# Sequence variants of a minibinder against a CopG domain-containing protein

The target was the ribbon-helix-helix protein CopG domain-containing protein.

Target sequence: MSRKTIRLEDPLVEVKIKNICREKGLSENKLINLILEKSLLHDAFKTREEEIESILINVVTSNNKLIEVIEKQTDVLNDYTKQLNKILGE

Starting minibinder sequence: NLVDMKGKSPKAQRRTRRLERKIHRQNRRIRRLLLQARMRLQAGAAYKAGDDARAKAIRKERMAMPDD

Predicted complex (target, then binder):
Amino acid sequence: MSRKTIRLEDPLVEVKIKNICREKGLSENKLINLILEKSLLHDAFKTREEEIESILINVVTSNNKLIEVIEKQTDVLNDYTKQLNKILGE
Amino acid sequence: NLVDMKGKSPKAQRRTRRLERKIHRQNRRIRRLLLQARMRLQAGAAYKAGDDARAKAIRKERMAMPDD
């Protein structure tokens, strides 16, 4: 483990760190390590747009599975519909 | 999240808009499929209740639905 020294160059970042630490009861060291772990261990250089894109792809994939389930249910109802059409003289 | 270095790539924005449009198309298809399934069940319920005219009317309405 090593100590690193950084200079926070944006005052808005410094204020935001202090506010989050106050709200969550975290030391600044702990918060900075959590941010670094999240960023570096979870593909830290992915942009916000790419993160949103990944979520949208997951929605598309989930919707495809939902459509497949509904279509399989429709196949079952198709047999019922055929019997109903026969009874109604269609 | 806390690290948003590049949020404004035109190429990434085009891909995001395309995905959003695909999701809207999927949602319309899902809504249509669920409505048609409900109408099939409603026609069956009308037949079981002895209301053949209503069952035929529901079937006719379902088959007249526009494609999406």
């Amino acid at each position: 483990m090593s100590r690193k020294t950084i200079r926070l160059e944006d005052p808005l970042v410094e204020v935001k760190i202090k506010n989050i630490c106050r709200e969550k009861g975290l030391s600044e060291n702990k918060l900075i390590n959590l941010i670094l772990e999240k960023s570096l261990l979870h593909d830290a250089f992915k942009t916000r747009e790419e993160e949103i894109e990944s979520i949208l792809i997951n929605v598309v994939t989930s919707n495809n599975k939902l459509i497949e389930v509904i279509e399989k249910q429709t196949d079952v109802l198709n047999d019922y519909t055929k019997q109903l059409n026969k009874i109604l003289g269609e | 999240n806390l690290v948003d270095m590049k949020g404004k790539s035109p190429k990434a924005q085009r891909r995001t808009r395309r995905l959003e449009r695909k999701i809207h198309r999927q949602n319309r298809r899902i809504r249509r499929l669920l409505l048609q399934a409900r109408m099939r069940l409603q026609a069956g319920a009308a037949y079981k209740a002895g209301d053949d005219a209503r069952a035929k009317a529901i079937r006719k309405e379902r088959m007249a639905m526009p494609d999406d």

All structures and effects on binding described here were computed, and none was measured in an experiment.

(1) The first design carried L19M, with the starting sequence as the baseline. Leu19, in the binder's first helix, had rested against target Glu53, Leu56 and Ile57. The L19M variant was predicted to bind the target less avidly than the baseline and was set aside. It could not be placed reliably on the target, leaving the methionine's contacts unknown. Both side chains are hydrophobic, so the compact, branched shape of leucine may have suited this patch better than a flexible chain.

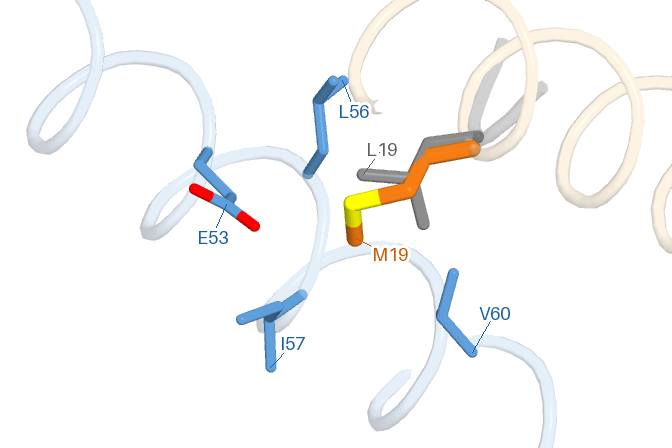
L19M beside target Glu53, Leu56, Ile57 and Val60, with the old side chain in gray, the new one in orange and target residues in blue. Here and below, any dashes link polar atoms that lie close in one sampled model; the text goes by what most predictions agree on, which may be fewer bonds.

(2) L33M and K56E were made together. Binder Leu33, in the first helix, had touched target Ile70, while Lys56, in the second, had lain against target Leu88 and hydrogen-bonded to its backbone. The prediction for the pair was weaker binding, and neither change was kept. No dependable model of the complex emerged. Glutamate cannot replace lysine as a hydrogen-bond donor, and methionine may have fitted Ile70 less well, but these effects could not be separated.

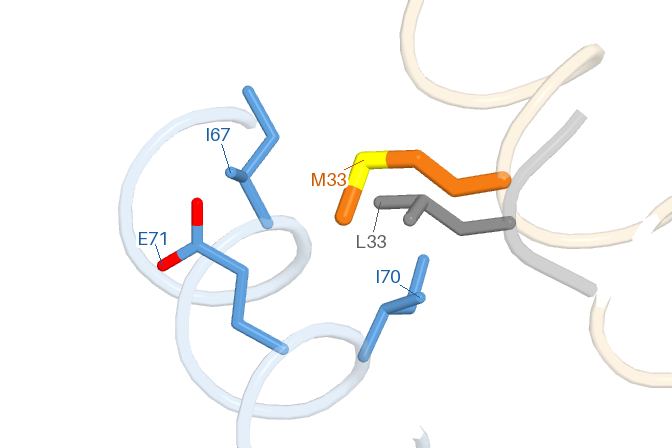
L33M with target Ile67, Ile70 and Glu71.

(3) A37L and L41P both altered the binder's first helix, where Ala37 had only grazed target Leu77 and Leu41 had packed against it. Their computed effect was to leave binding about as it was, and the baseline stood. The binder shifted in the model: Leu37 met target Gln73, Pro41 made no lasting contact, and Arg15 lost its packing against target Glu53. Proline tends to disturb helices, so a cost at one position might have offset a gain at the other.

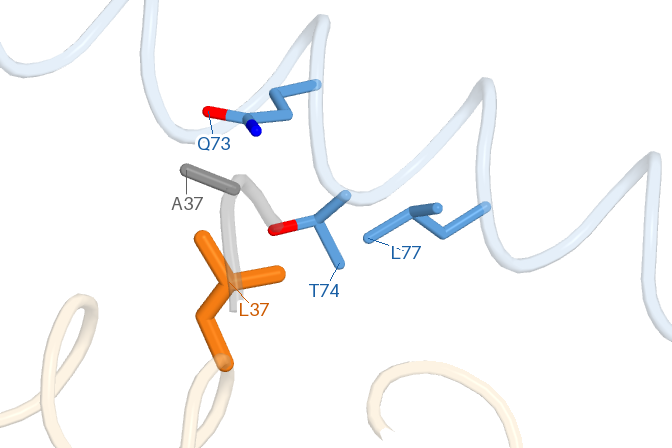
A37L with target Gln73, Thr74 and Leu77, the previous binder superposed on the new pose.

(4) N1S replaced the binder's first residue, a loop asparagine with no persistent target contact. The N1S variant was expected to bind about as well as the baseline and was not carried forward. Serine likewise stayed free of the target, which probably explained why this exchange of small polar residues mattered little.

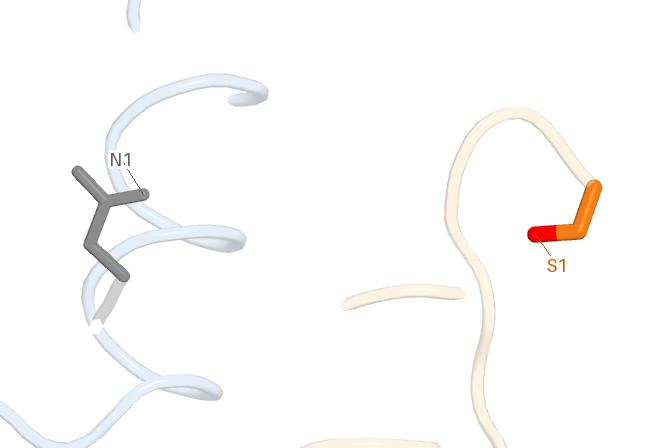
N1S, with the previous binder superposed on the new pose and no target residue near enough to draw.

(5) A37D put a carboxylate in place of binder Ala37, whose methyl group had scarcely reached target Leu77. The prediction for A37D was much stronger binding, and this design became the baseline. Asp37 hydrogen-bonded to target Gln73 and Thr74 and packed against Thr74 and Leu77, while binder Ile30 gained contact with target Ile70. The target presented an amide and a hydroxyl here among its hydrophobic side chains. Aspartate probably helped by offering those groups a short-reach acceptor, which alanine could not provide.

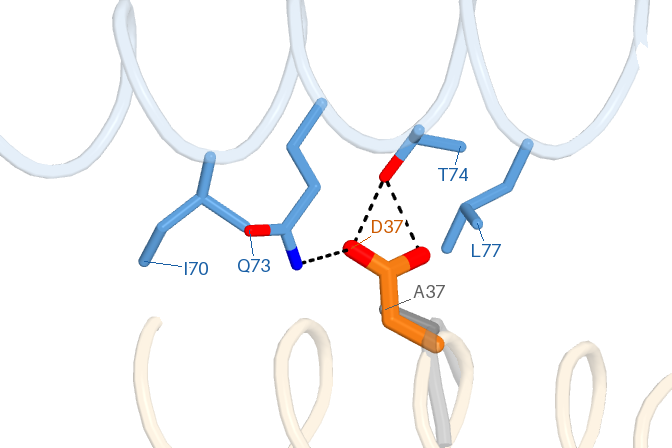
A37D with target Ile70, Gln73, Thr74 and Leu77, the previous binder superposed on the new pose.

(6) K22F and Q26T lay one turn apart in the binder's first helix. Lys22 had leaned on target Val60. Gln26 had packed against target Val60 and Asn63, with hydrogen bonds to Asn63, Asn64 and the Val60 backbone. The modelled effect of the pair was to weaken binding greatly, and both changes were dropped. The variant's position on the target was uncertain. Threonine was probably too short to reproduce the glutamine's hydrogen bonds, although the bulky phenylalanine could also have contributed.

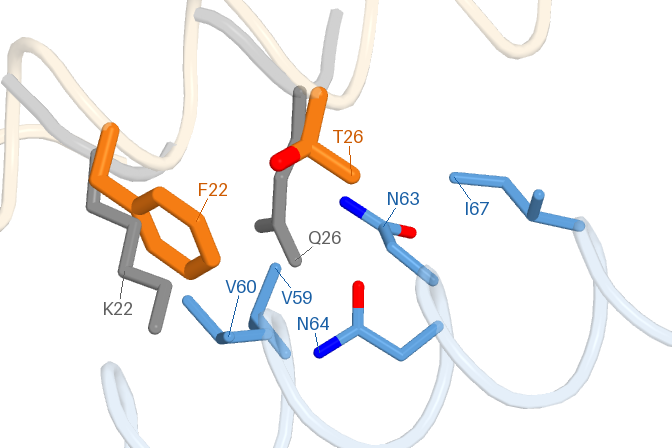
Q26T and K22F with target Val59, Val60, Asn63, Asn64 and Ile67.

(7) R40H changed a first-helix arginine of the binder that had only brushed target Thr74 and Leu77. The R40H variant was predicted to bind less avidly than the baseline and was not retained. His40 packed against target Leu77 and Thr81 and hydrogen-bonded to Asn78 and Thr81. Elsewhere, binder Lys8 reached target Phe45 and binder Asp52 reached target Leu88, but binder Ile30 and Leu41 parted from target Ile70 and Leu77, respectively. The lost hydrophobic packing may have outweighed the gains, though the contacts did not clearly account for the result.

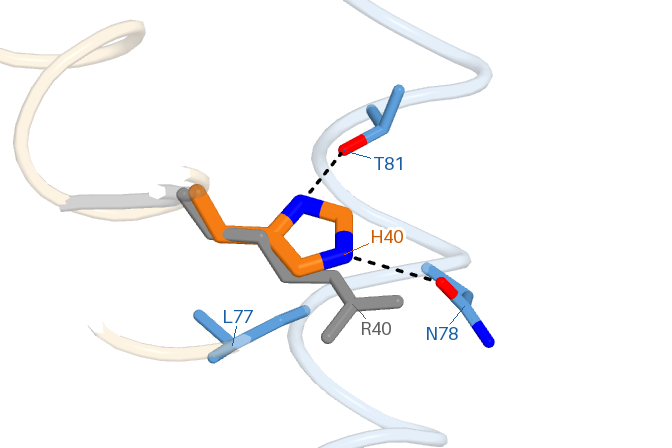
R40H with target Leu77, Asn78 and Thr81, the previous binder superposed on the new pose.

(8) Q26Y introduced an aromatic ring at binder Gln26, which had hydrogen-bonded to target Asn63, Asn64 and the Val60 backbone. The computed call for Q26Y was much weaker binding, so the baseline remained. The binder adopted a different pose, in which Tyr26 lay against target Val69, Lys72, Gln73 and Val76. As a single change, this pointed to position 26 itself: tyrosine apparently could neither fit the original site nor replace the amide as both donor and acceptor there.

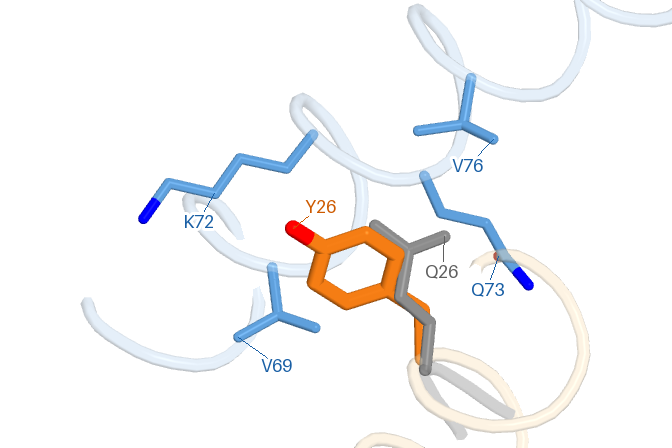
Q26Y with target Val69, Lys72, Gln73 and Val76, the previous binder superposed on the new pose.

(9) Q26D and R29E added acidic residues to the binder's first helix. Gln26 had engaged target Val60, Asn63 and Asn64, and Arg29 had lain along target Ile67 and formed a salt bridge with Glu71. Their predicted effect was to weaken binding sharply, and neither was kept. No reliable bound arrangement was found. Aspartate is shorter than glutamine and lacks its donor group, while Glu29 would have faced a like charge in target Glu71. Either change, or both, could have been responsible.

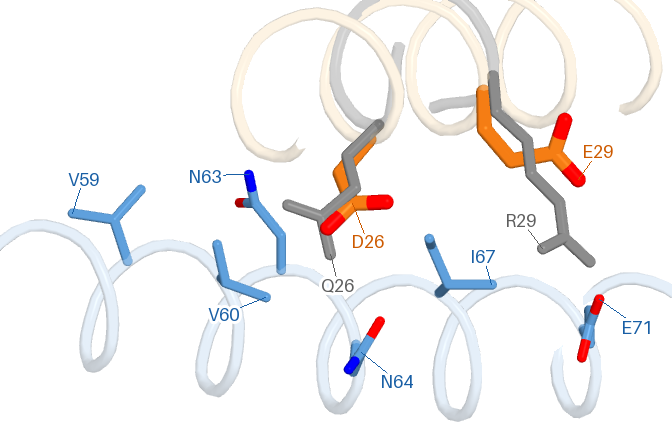
Q26D and R29E with target Val60, Asn63, Asn64, Ile67 and Glu71, the variant superposed on the earlier design's pose.

(10) Q26F was combined with L33E. Binder Gln26 had supplied the hydrogen bonds around target Asn63, and binder Leu33 had covered target Ile70. This variant was expected to bind far less avidly than the baseline and was discarded. Its model was too uncertain for contacts to be assigned. A plausible reading was a mismatch at both sites, with a nonpolar ring facing amides and a charge facing a hydrophobic side chain.

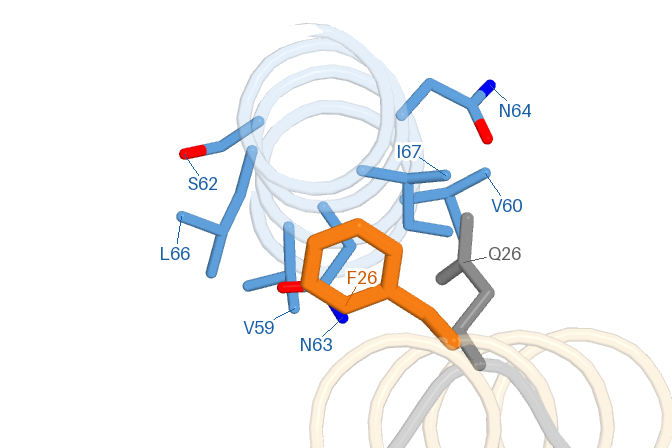
Q26F with nearby target residues, including Val60, Asn63, Asn64 and Ile67.

(11) Y47F removed the hydroxyl from binder Tyr47, a first-helix residue that had rested on target Leu84. The prediction for Y47F was no appreciable difference in binding, and tyrosine was retained. Phe47 touched target Leu84 and Ile87, binder Val3 gained contact with target Ile52, and binder Lys48 hydrogen-bonded to target Tyr80. These additions brought no evident benefit. The ring common to both residues seemed sufficient for this hydrophobic patch.

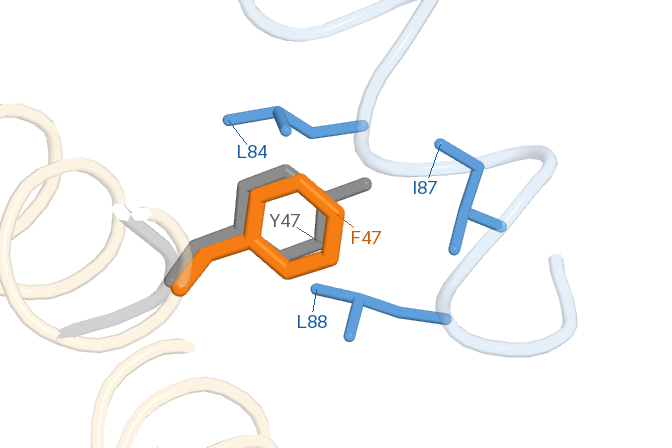
Y47F with target Leu84, Ile87 and Leu88, the previous binder superposed on the new pose.

(12) L33V shortened the binder side chain that had packed against target Ile70. Its computed effect was to weaken binding greatly, and leucine stayed. The variant had no well-defined position on the target. Valine is also hydrophobic, but it reaches less far and is less favorable in a helix, and either property might have mattered. Earlier substitutions of Leu33 had come with other changes, whereas this design showed that the position was sensitive on its own.

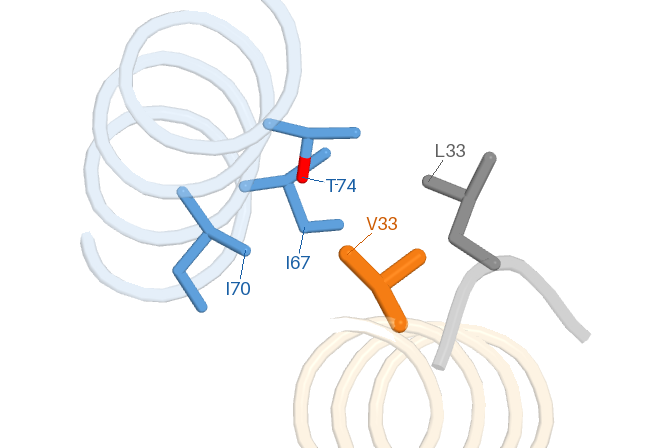
L33V with target Ile67, Ile70 and Thr74.

(13) K8M and D52N lay at opposite ends of the interface. Lys8, in the binder's N-terminal loop, had touched target Glu49, whereas Asp52, in its second helix, had no stable target contact in the baseline. The variant was predicted to bind more avidly and became the baseline, adding both changes to A37D. Met8 still packed against target Glu49, and Asn52 met target Leu88. Binder Val3 also settled against target Ile52 and Leu56, and binder Asp4 formed a backbone hydrogen bond with target Arg48. A better-seated loop or the removal of a charge beside Leu88 could have explained the gain, but neither change was tested alone.

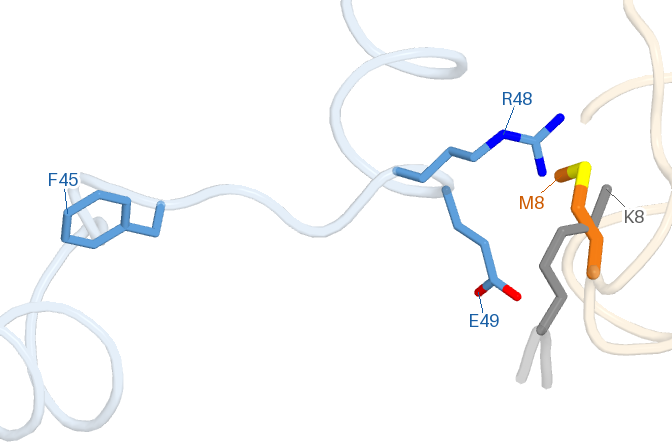
K8M with target Phe45, Arg48 and Glu49.

(14) S9N was paired with K56V. Binder Ser9, in the loop, had made a backbone hydrogen bond with target Glu49, and binder Lys56 had packed against target Leu88 and bonded to its backbone. The computed call was essentially unchanged binding, and neither change was adopted. Asn9 only grazed Glu49, while Val56 kept the packing on Leu88 without the hydrogen bond. Binder Met8, Leu19 and Arg59 gained contacts with target Ile52, Glu53 and Glu90, respectively, which may have compensated for the lost bonds.

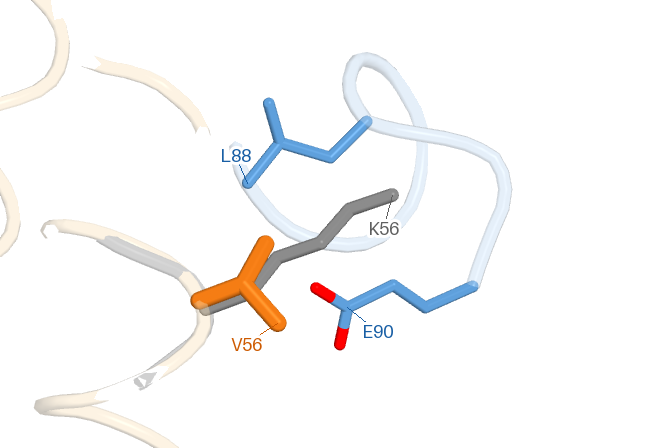
K56V with target Leu88 and Glu90.

(15) I23W and D37I were both in the binder's first helix. Ile23 had nestled among target Leu56, Val59 and Val60, and Asp37 had hydrogen-bonded to target Gln73 and Thr74 while touching Leu77. The modelled effect was to weaken binding severely, and the baseline was kept. No trustworthy pose was obtained. Tryptophan may have been too large for its site, and isoleucine could not form the aspartate's hydrogen bonds, but the share of each was unresolved.

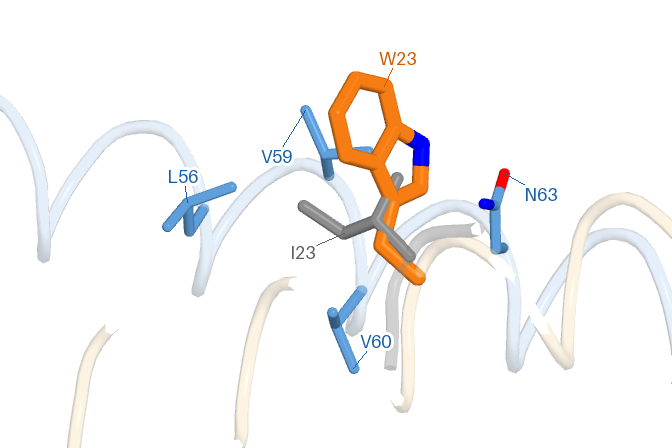
I23W with target Leu56, Val59, Val60 and Asn63.

(16) R40T and R59I replaced an arginine in each binder helix. In the current baseline, Arg40 had touched target Leu77 and hydrogen-bonded to Asn78, and Arg59 had lain against target Asn85. The variant was predicted to bind more avidly than the baseline, and both changes were kept. Thr40 packed against target Leu77, Tyr80 and Thr81 and hydrogen-bonded to Thr81, while Ile59 contacted target Thr81, Leu84 and Asn85. Binder Leu33 and Met63 gained packing on target Thr74 and Thr81, respectively, and binder Arg62 hydrogen-bonded to target Asn78, although binder Arg29 no longer packed against target Ile67. The smaller, uncharged side chains may together have let both helices sit closer to the target, but their separate contributions were unknown.

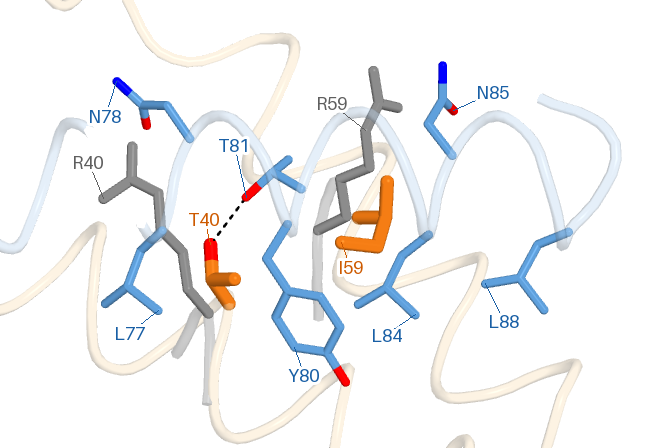
R40T and R59I with target Leu77, Asn78, Tyr80, Thr81, Leu84, Asn85 and Leu88.

Design 16 was the best overall. It carried K8M, A37D, R40T, D52N and R59I, had a confidently modelled interface, and was predicted to bind far more strongly than the starting design.

Final sequence: NLVDMKGMSPKAQRRTRRLERKIHRQNRRIRRLLLQDRMTLQAGAAYKAGDNARAKAIIKERMAMPDD

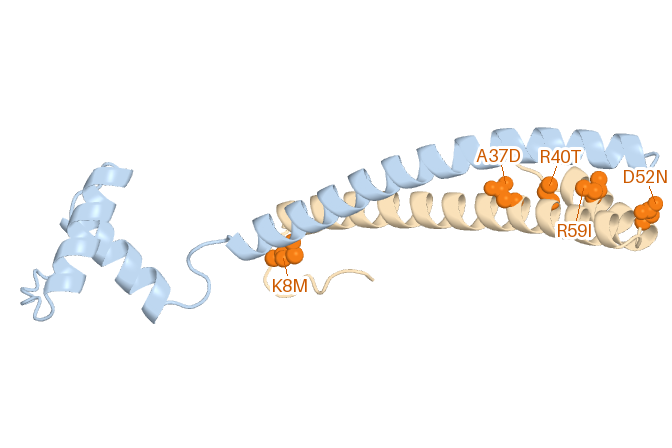
The whole final complex, with the target in pale blue, the binder in pale orange and the side chains that differ from the start as orange spheres.

Overall, the predictions favored a binder that laid aliphatic side chains along the target's hydrophobic helical face and met the intervening polar groups with hydrogen bonds. The clearest polar preferences were glutamine at binder position 26, facing target Asn63, Asn64 and the Val60 backbone, and aspartate at 37, facing target Gln73 and Thr74. Leucine was favored at binder position 19, against target Leu56 and Ile57, and at 33, against target Ile70. Binder Ile23, Ile30, Leu34 and Leu41 completed this hydrophobic surface, and binder Arg15 and Arg29 formed salt bridges with target Glu53 and Glu71, though none of these was varied alone.

Near target Leu84 and Leu88, either tyrosine or phenylalanine served at binder position 47. Binder Thr40 with Ile59, and Met8 with Asn52, were favored as pairs. The predictions argued against tyrosine at binder position 26 and against even the conservative substitutions of methionine at 19 or valine at 33. With less certainty, because the changes came in combination, they also disfavored the other replacements tried at 26, large aromatic residues at 22 or 23, acidic residues at 29, 33 or 56, and isoleucine at 37.